Student: How does an antibody grip a surface where lysines and arginines surround a pair of tyrosines? That is the problem at this site on the FAD assembly factor SdhE from Reyranella sp., which mixes charged tips, greasy stems, rings and loop backbone.

The target is: MSADTDLETRRKRLLYRSTYRGNKENDILLGQFARAHLGEFGAAELDQYERLLAVGDNDIYDWVSGKVEVPADQDSPVVRKLLAFRVRF

The starting Fv is: VH: QVQLVQSGAEVKETGESLNISCKVSGNSLTNSLFSWVRQMPGNGLEWMGRISTYNGGTNYRPSFQGHVTISADKSTSTAYLQWRSLKASDTAMYYCARQPSYNSDNFEDDDPHIIWGQGTMVTVSS VL: EIVMTQSPLTLPVTPGAPASISCRSSQSDYESDDNYIVDWYLQKPGQSPQLLIYLTDSLFSGVPDRFSGSGSGTDFTLKISRVEAEDVGVYYCMQDFLYQDFGQGTRLEIK

This is the structural model for those sequences.
Amino acid sequence: MSADTDLETRRKRLLYRSTYRGNKENDILLGQFARAHLGEFGAAELDQYERLLAVGDNDIYDWVSGKVEVPADQDSPVVRKLLAFRVRF
Amino acid sequence: QVQLVQSGAEVKETGESLNISCKVSGNSLTNSLFSWVRQMPGNGLEWMGRISTYNGGTNYRPSFQGHVTISADKSTSTAYLQWRSLKASDTAMYYCARQPSYNSDNFEDDDPHIIWGQGTMVTVSS
Amino acid sequence: EIVMTQSPLTLPVTPGAPASISCRSSQSDYESDDNYIVDWYLQKPGQSPQLLIYLTDSLFSGVPDRFSGSGSGTDFTLKISRVEAEDVGVYYCMQDFLYQDFGQGTRLEIK
């Protein structure tokens, strides 16, 4: 299995998990974000994104809405891209 | 293994209310996303909306917002589609589809675990 | 809402011949088209819809490998390498962005 095949398999898994979390707002946000960005992510960015997906929906909402600052141990280039991302309605 | 069973066919008159159901059979306690899809006679598939049993959140296609109500009961793994006042144009086949949600109740593979009900025919006469 | 436009609307095919169905999405907001995804469904006569392809090119469990999906940007294709009698029905593409938006359907018929 090539490194490119491994990355594409990871992207598909993470895209599916982004879209069907079961929280309406975060499914839209993360689903659209994943569609926009996962294709450009290499292994390091996919690691950061997978850690982000493990975060609870309330915490993601609090970060994106600006209620709570992202903790230092959760801060990453991928999280910063998420905070800047504009959901389309 | 896991099946999605819909309530039986309905013959109704304009202005009547209706509640049709869609139940996961078997021992599923997983949080679910339930979608309702309309198919008018001779027409294609039309997604109406979805509900999550994780938090009760609903997402309606705007053309159905306010005309129907989608609800669910997590304890019985059952979704509902309700009308307060049926129109003749509500005559259609109604399908439900269910998939588990991935928030905190994740499966470890990347396959969809989507299943479809057998459909409920609703006929509304004037 | 995204409009998904299928072509052709009716597809008569000789048994054993290949078939190809196109689907175009009205949505193209991103400069990278790697991330757009489409699912494909088949509705056989008198049956509920069944998933064939998800995430543009991933084959759903139990679906024969004569089915394949591809696409990028706003253009997506479902291919059947060798059509069999059991493939008769209506094929729908679907994109799940804000709402689940189905194409109008392509009726595959055996000549």

Tutor: Every structure and outcome here is predicted, not measured. Binder residues carry VH or VL, and the others belong to the target. Numbering is sequential along each chain, not by an antibody scheme. Each trial is compared with the working design, the best so far.

Student: What happens to affinity when VL F97L is introduced?

Tutor: Predicted affinity falls, so the change is dropped. In CDR-L3, VL F97 lies against Q32, R35 and R88, while leucine reaches only R35. A backbone hydrogen bond between VH N103 and R21 also goes. The broad ring probably covers those long side chains better.

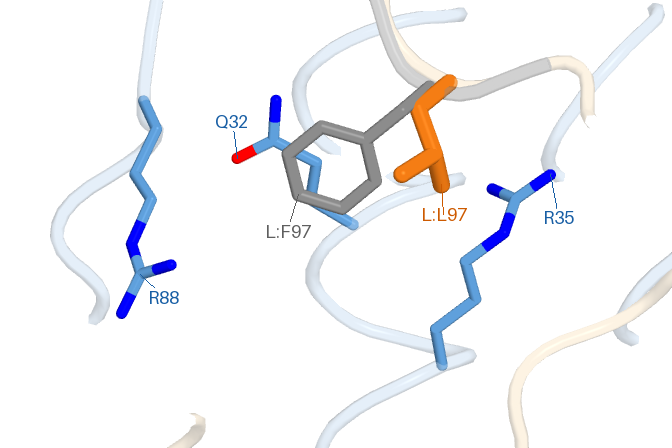
VL F97L beside target Q32, R35 and R88, with the old side chain gray, the new one orange and the target's residues blue. These views use one predicted model apiece and draw its polar contacts as dashes; the text counts only contacts that most of the models share.

Student: Does VL F97M make a weaker binder?

Tutor: Yes, it is predicted to be far weaker. No reliable pose emerges, so its contacts are unknown. A flexible chain may be a poor substitute for a flat ring, and phenylalanine stays.

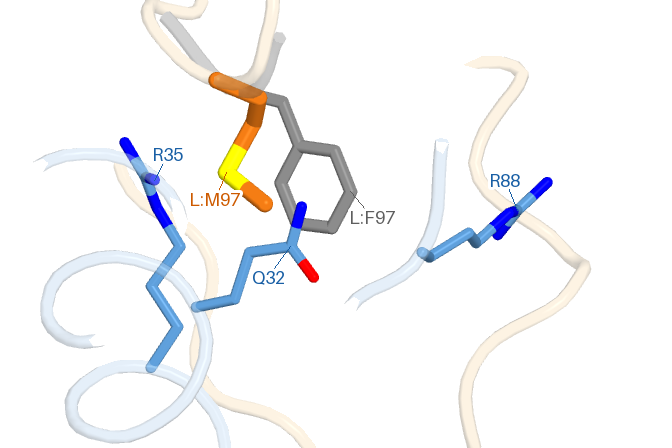
VL F97M, laid onto the earlier design's pose, with target Q32, R35 and R88.

Student: Is the effect of VL L55F positive, negative or null?

Tutor: About null, as modelled. This CDR-L2 leucine touches K12 and L15, and phenylalanine adds Y16. VH P100 and VH Y102 gain contacts too, yet more contact brings no clear benefit, so leucine remains.

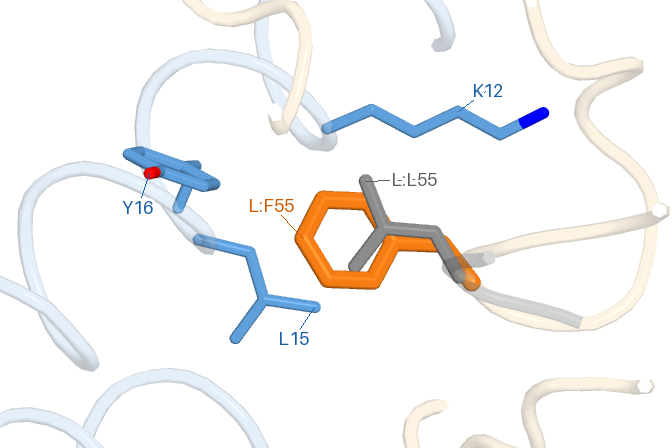
VL L55F with target K12, L15 and Y16.

Student: Would you expect VH Y102H to destabilise the complex?

Tutor: Yes, the complex is predicted to be less stable, and the change is set aside. In CDR-H3, both rings rest against Y16 and Y20 and keep a backbone hydrogen bond with Y20. The contacts don't explain the loss.

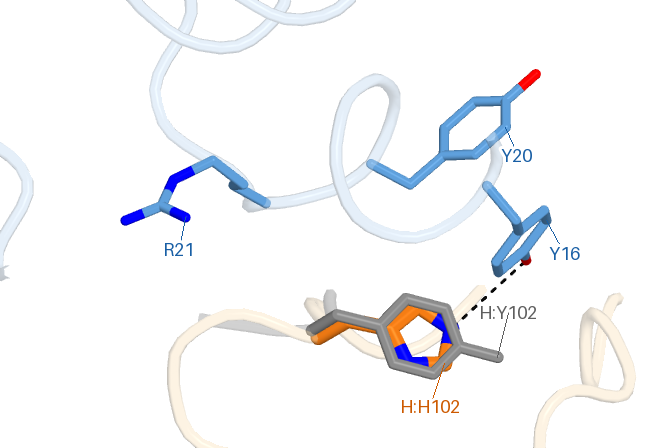
VH Y102H with target Y16, Y20 and R21.

Student: Evaluate VH N103Q: better binder, worse or equivalent?

Tutor: Worse, by prediction. Glutamine keeps this CDR-H3 residue's packing and backbone bond with R21 and adds a hydrogen bond to it. VH S101 also gains a bond to the R21 backbone, but the VH T58 backbone loses its bond to K24. The longer side chain may shift the fit, and asparagine stays.

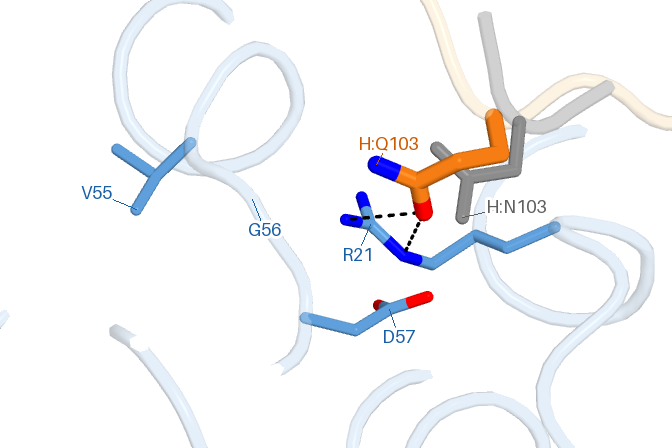
VH N103Q with target R21, V55, G56 and D57.

Student: Does VH S101N push affinity up or down?

Tutor: Down, in the prediction, so serine is retained. It only grazes Y20, R21 and G22 from CDR-H3, whereas asparagine hydrogen-bonds to the R21 backbone. Some packing appears elsewhere, but the bond from VH T58 to K24 again disappears. A local gain seems to cost the neighbouring loop its hold.

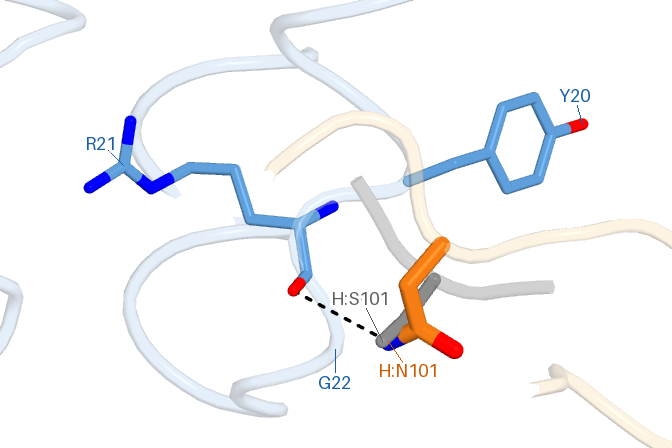
VH S101N with target Y20, R21 and G22.

Student: What does VH N103D do to affinity?

Tutor: Computed affinity falls sharply, and the change is discarded. Asparagine sits against R21, while aspartate yields no dependable pose. An acid near arginine looks attractive, but the target's D57 is also close, so repulsion is one possible cause.

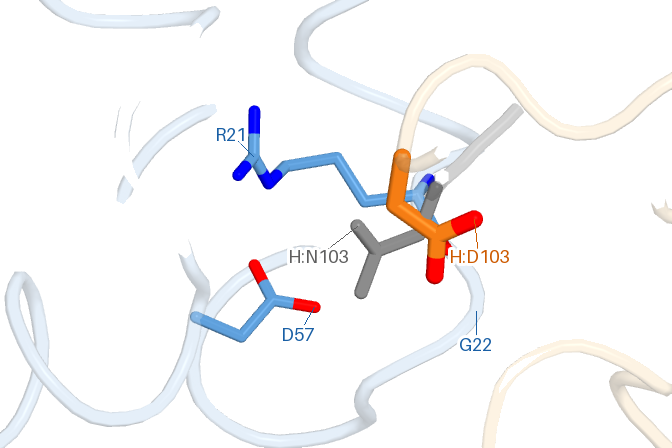
VH N103D with target R21, G22 and D57.

Student: Is the binder weaker with VH N59L?

Tutor: Yes, weaker as modelled. Either residue at this CDR-H2 position touches K24, but VL N35 loses its hydrogen bond to the R35 backbone. A polar amide may suit the lysine's surroundings better, though the contacts don't settle it. The working design is unchanged.

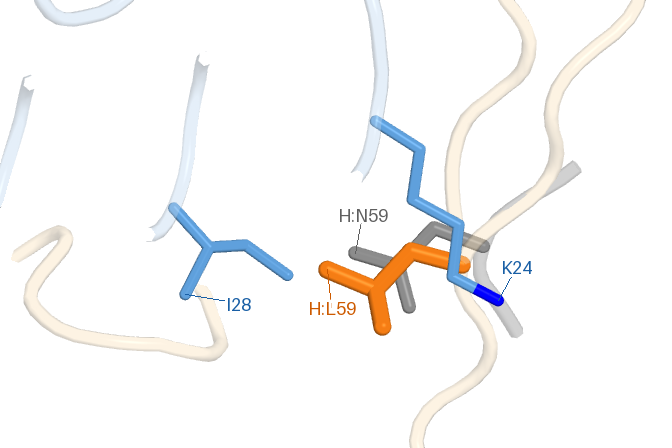
VH N59L with target K24 and I28.

Student: Is VH Y102I positive, negative or null for affinity?

Tutor: Strongly negative in the prediction, so it is not kept. Tyrosine lies against Y16 and Y20, but isoleucine gives no trustworthy pose to compare. A branched, wholly nonpolar side chain may fit badly beside the target's backbone.

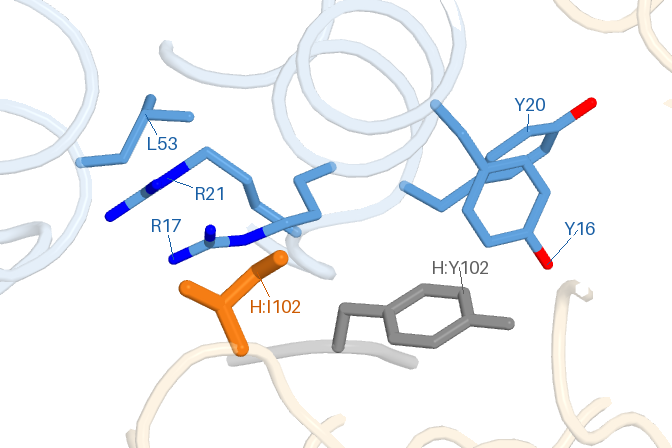
VH Y102I with target Y16, R17, Y20, R21 and L53.

Student: Would VH Y102T destabilise the complex?

Tutor: No, it is predicted to stabilise it, and it joins the working design. Threonine preserves tyrosine's contacts, adds packing against R17, and hydrogen-bonds to the backbone of R17, Y20 and R21. It branches like isoleucine, so the likely advantage is its hydroxyl, held close to the main chain where neither tyrosine nor histidine can place a polar group.

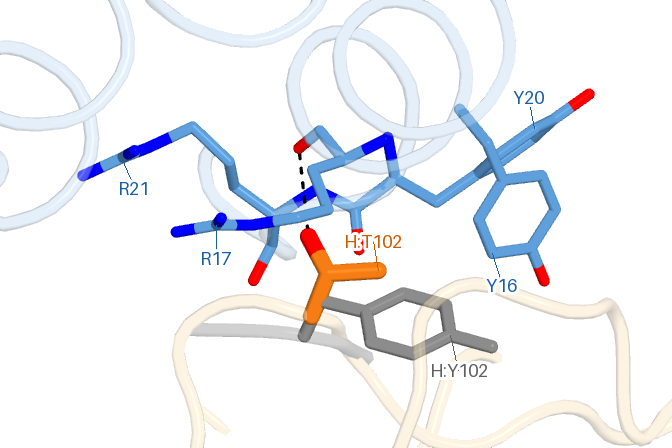
VH Y102T with target Y16, R17, Y20 and R21.

Student: Is VH G57D better, worse or equivalent?

Tutor: Roughly equivalent in predicted binding. This CDR-H2 glycine has no lasting target contact, while aspartate touches K24 and hydrogen-bonds to its backbone. The cost of stripping water from the acid may cancel that gain. Glycine stays.

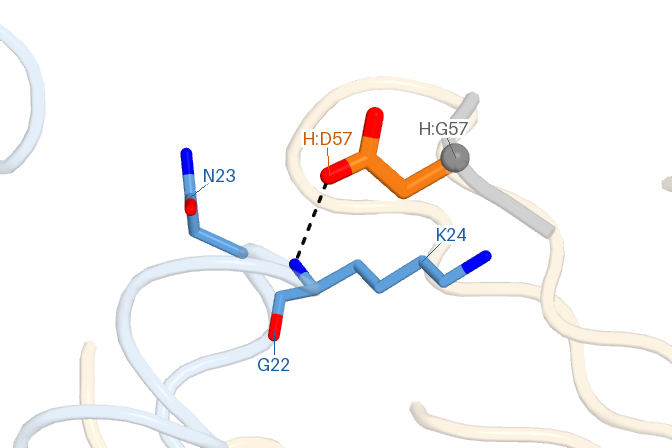
VH G57D with target G22, N23 and K24.

Student: Which way does VH Q99T move affinity?

Tutor: Far down, as computed, so glutamine remains. From CDR-H3 it hydrogen-bonds to Y16 and leans on Y20, and threonine keeps only the Y20 contact. VL D96 also loses its packing with Y20 and its backbone bond to R35, although VH S101 gains a bond to R21. Threonine is probably too short to reach Y16.

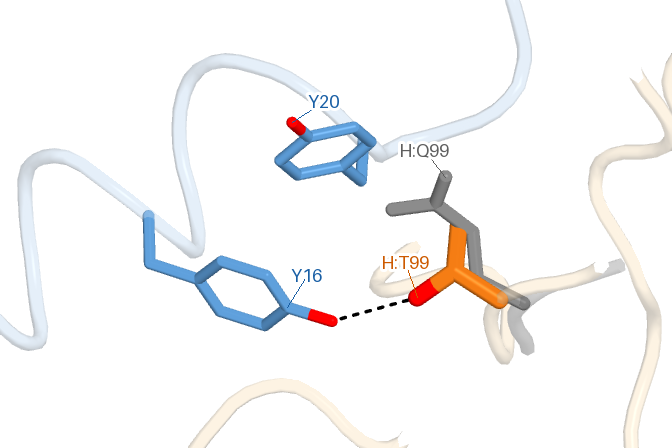
VH Q99T with target Y16 and Y20.

Student: What happens to affinity with VL L55Q?

Tutor: Predicted affinity rises, and the change is carried forward. Glutamine lies against K12 and L15 as leucine does, and adds a hydrogen bond to the K12 backbone. Since phenylalanine's extra bulk makes little difference, the polar tip is the likely benefit.

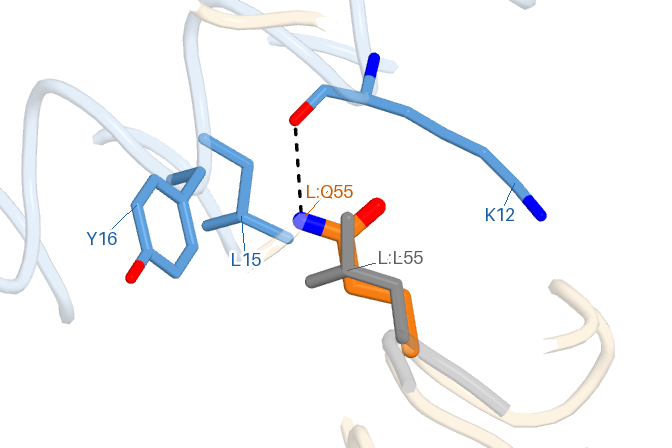
VL L55Q with target K12, L15 and Y16.

Student: Does VL N35I weaken binding?

Tutor: No, modelled binding is in fact stronger, and the working design takes it. The CDR-L1 asparagine touches R35 and A36 and hydrogen-bonds to the R35 backbone. Isoleucine makes no persistent target contact, and VL D96 loses its backbone bond to R35. The contacts leave this gain unexplained.

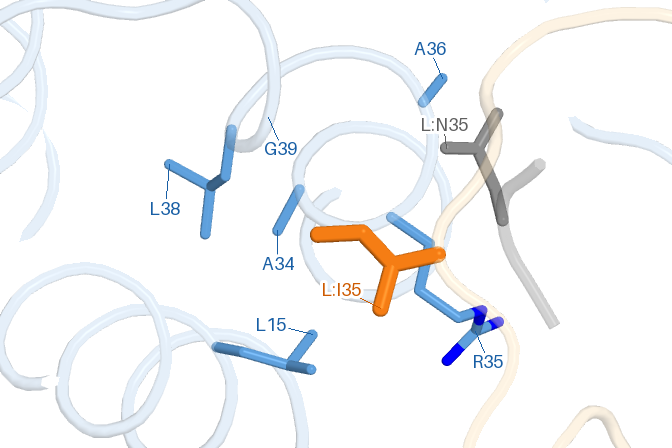
VL N35I with target L15, A34, R35, A36, L38 and G39.

Student: Is the effect of VH N55Q positive, negative or null?

Tutor: Essentially null, by prediction, so asparagine stays. It merely brushes G22 and N23 from CDR-H2, while glutamine hydrogen-bonds to the target's N23 and N58. Packing grows elsewhere, but VH N103 loses its backbone-to-backbone bond with R21, so the gains and the loss may offset each other.

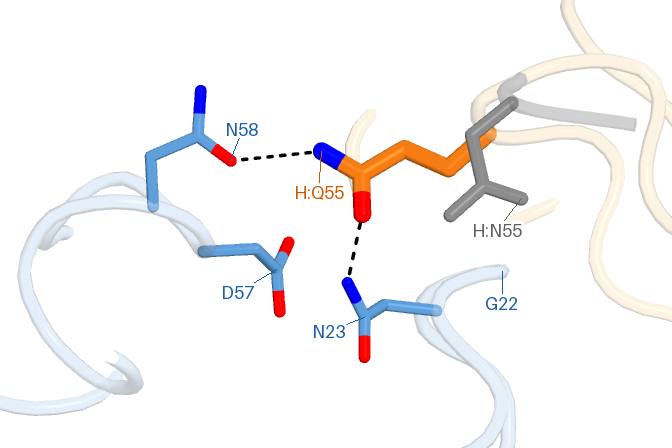
VH N55Q with target G22, N23, D57 and N58.

Student: Would you expect VL Q55V to destabilise the complex?

Tutor: Yes, the predicted destabilisation is large, and glutamine is kept. Valine still touches K12 but cannot make glutamine's hydrogen bond to its backbone, and VL S58 loses its bond to K12 as well. New packing by VH Y54 and VL I37 does not compensate. This trial again suggests that polar contacts around K12 matter more than added packing.

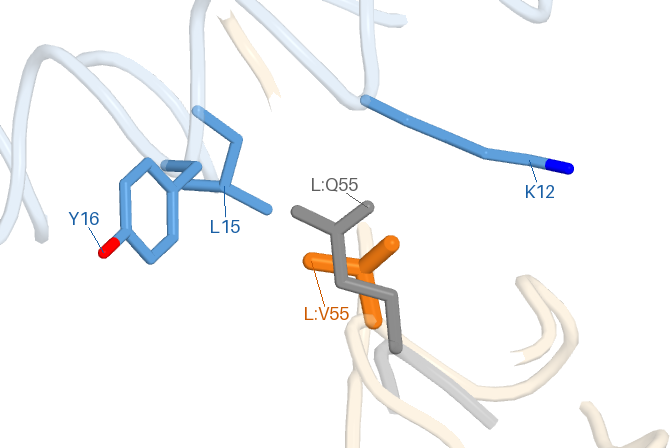
VL Q55V with target K12, L15 and Y16.

Student: Which design is best overall?

Tutor: The one carrying VH Y102T, VL L55Q and VL N35I. It is predicted to bind far better than the start, with a confidently modelled interface.

Its sequence is: VH: QVQLVQSGAEVKETGESLNISCKVSGNSLTNSLFSWVRQMPGNGLEWMGRISTYNGGTNYRPSFQGHVTISADKSTSTAYLQWRSLKASDTAMYYCARQPSTNSDNFEDDDPHIIWGQGTMVTVSS VL: EIVMTQSPLTLPVTPGAPASISCRSSQSDYESDDIYIVDWYLQKPGQSPQLLIYQTDSLFSGVPDRFSGSGSGTDFTLKISRVEAEDVGVYYCMQDFLYQDFGQGTRLEIK

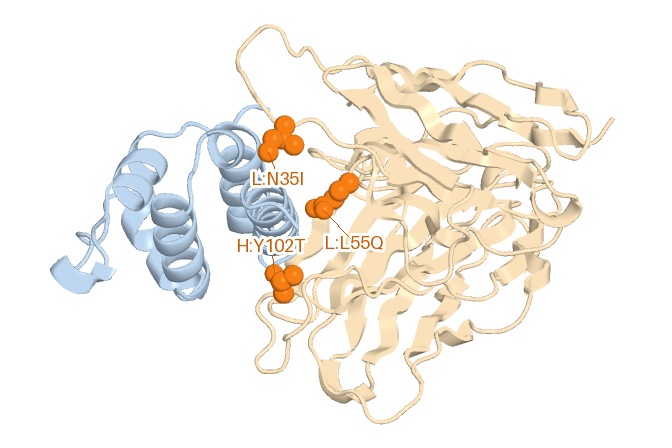
The whole final complex, with the target pale blue, the binder pale orange and the side chains that differ from the start as orange spheres.

Student: So what does this target want from a binder?

Tutor: The predictions favor polar groups of the right reach, often aimed at its backbone. Along Y16 to R21, that means threonine at VH 102, glutamine at VH 99 and neutral asparagine at VH 103. At K12 they favor glutamine at VL 55, alongside a hydrogen bond from VL S58. Against Q32 and R35 they prefer the phenylalanine ring at VL 97, and at VL 35 isoleucine beats asparagine for reasons that remain unclear.

The final model also pairs VL D57 with K12 and VH D110 with R13 and R17 in salt bridges, and sets VL L98 against I28 and F89, though no trial tests those positions.

The predictions argue against aliphatic replacements at VL 97, shortening VH 99, valine at VL 55, isoleucine or histidine at VH 102, an acid at VH 103 and leucine at VH 59. They also discourage adding a hydrogen bond near R21 when it comes with the loss of the backbone bond from VH T58 to K24.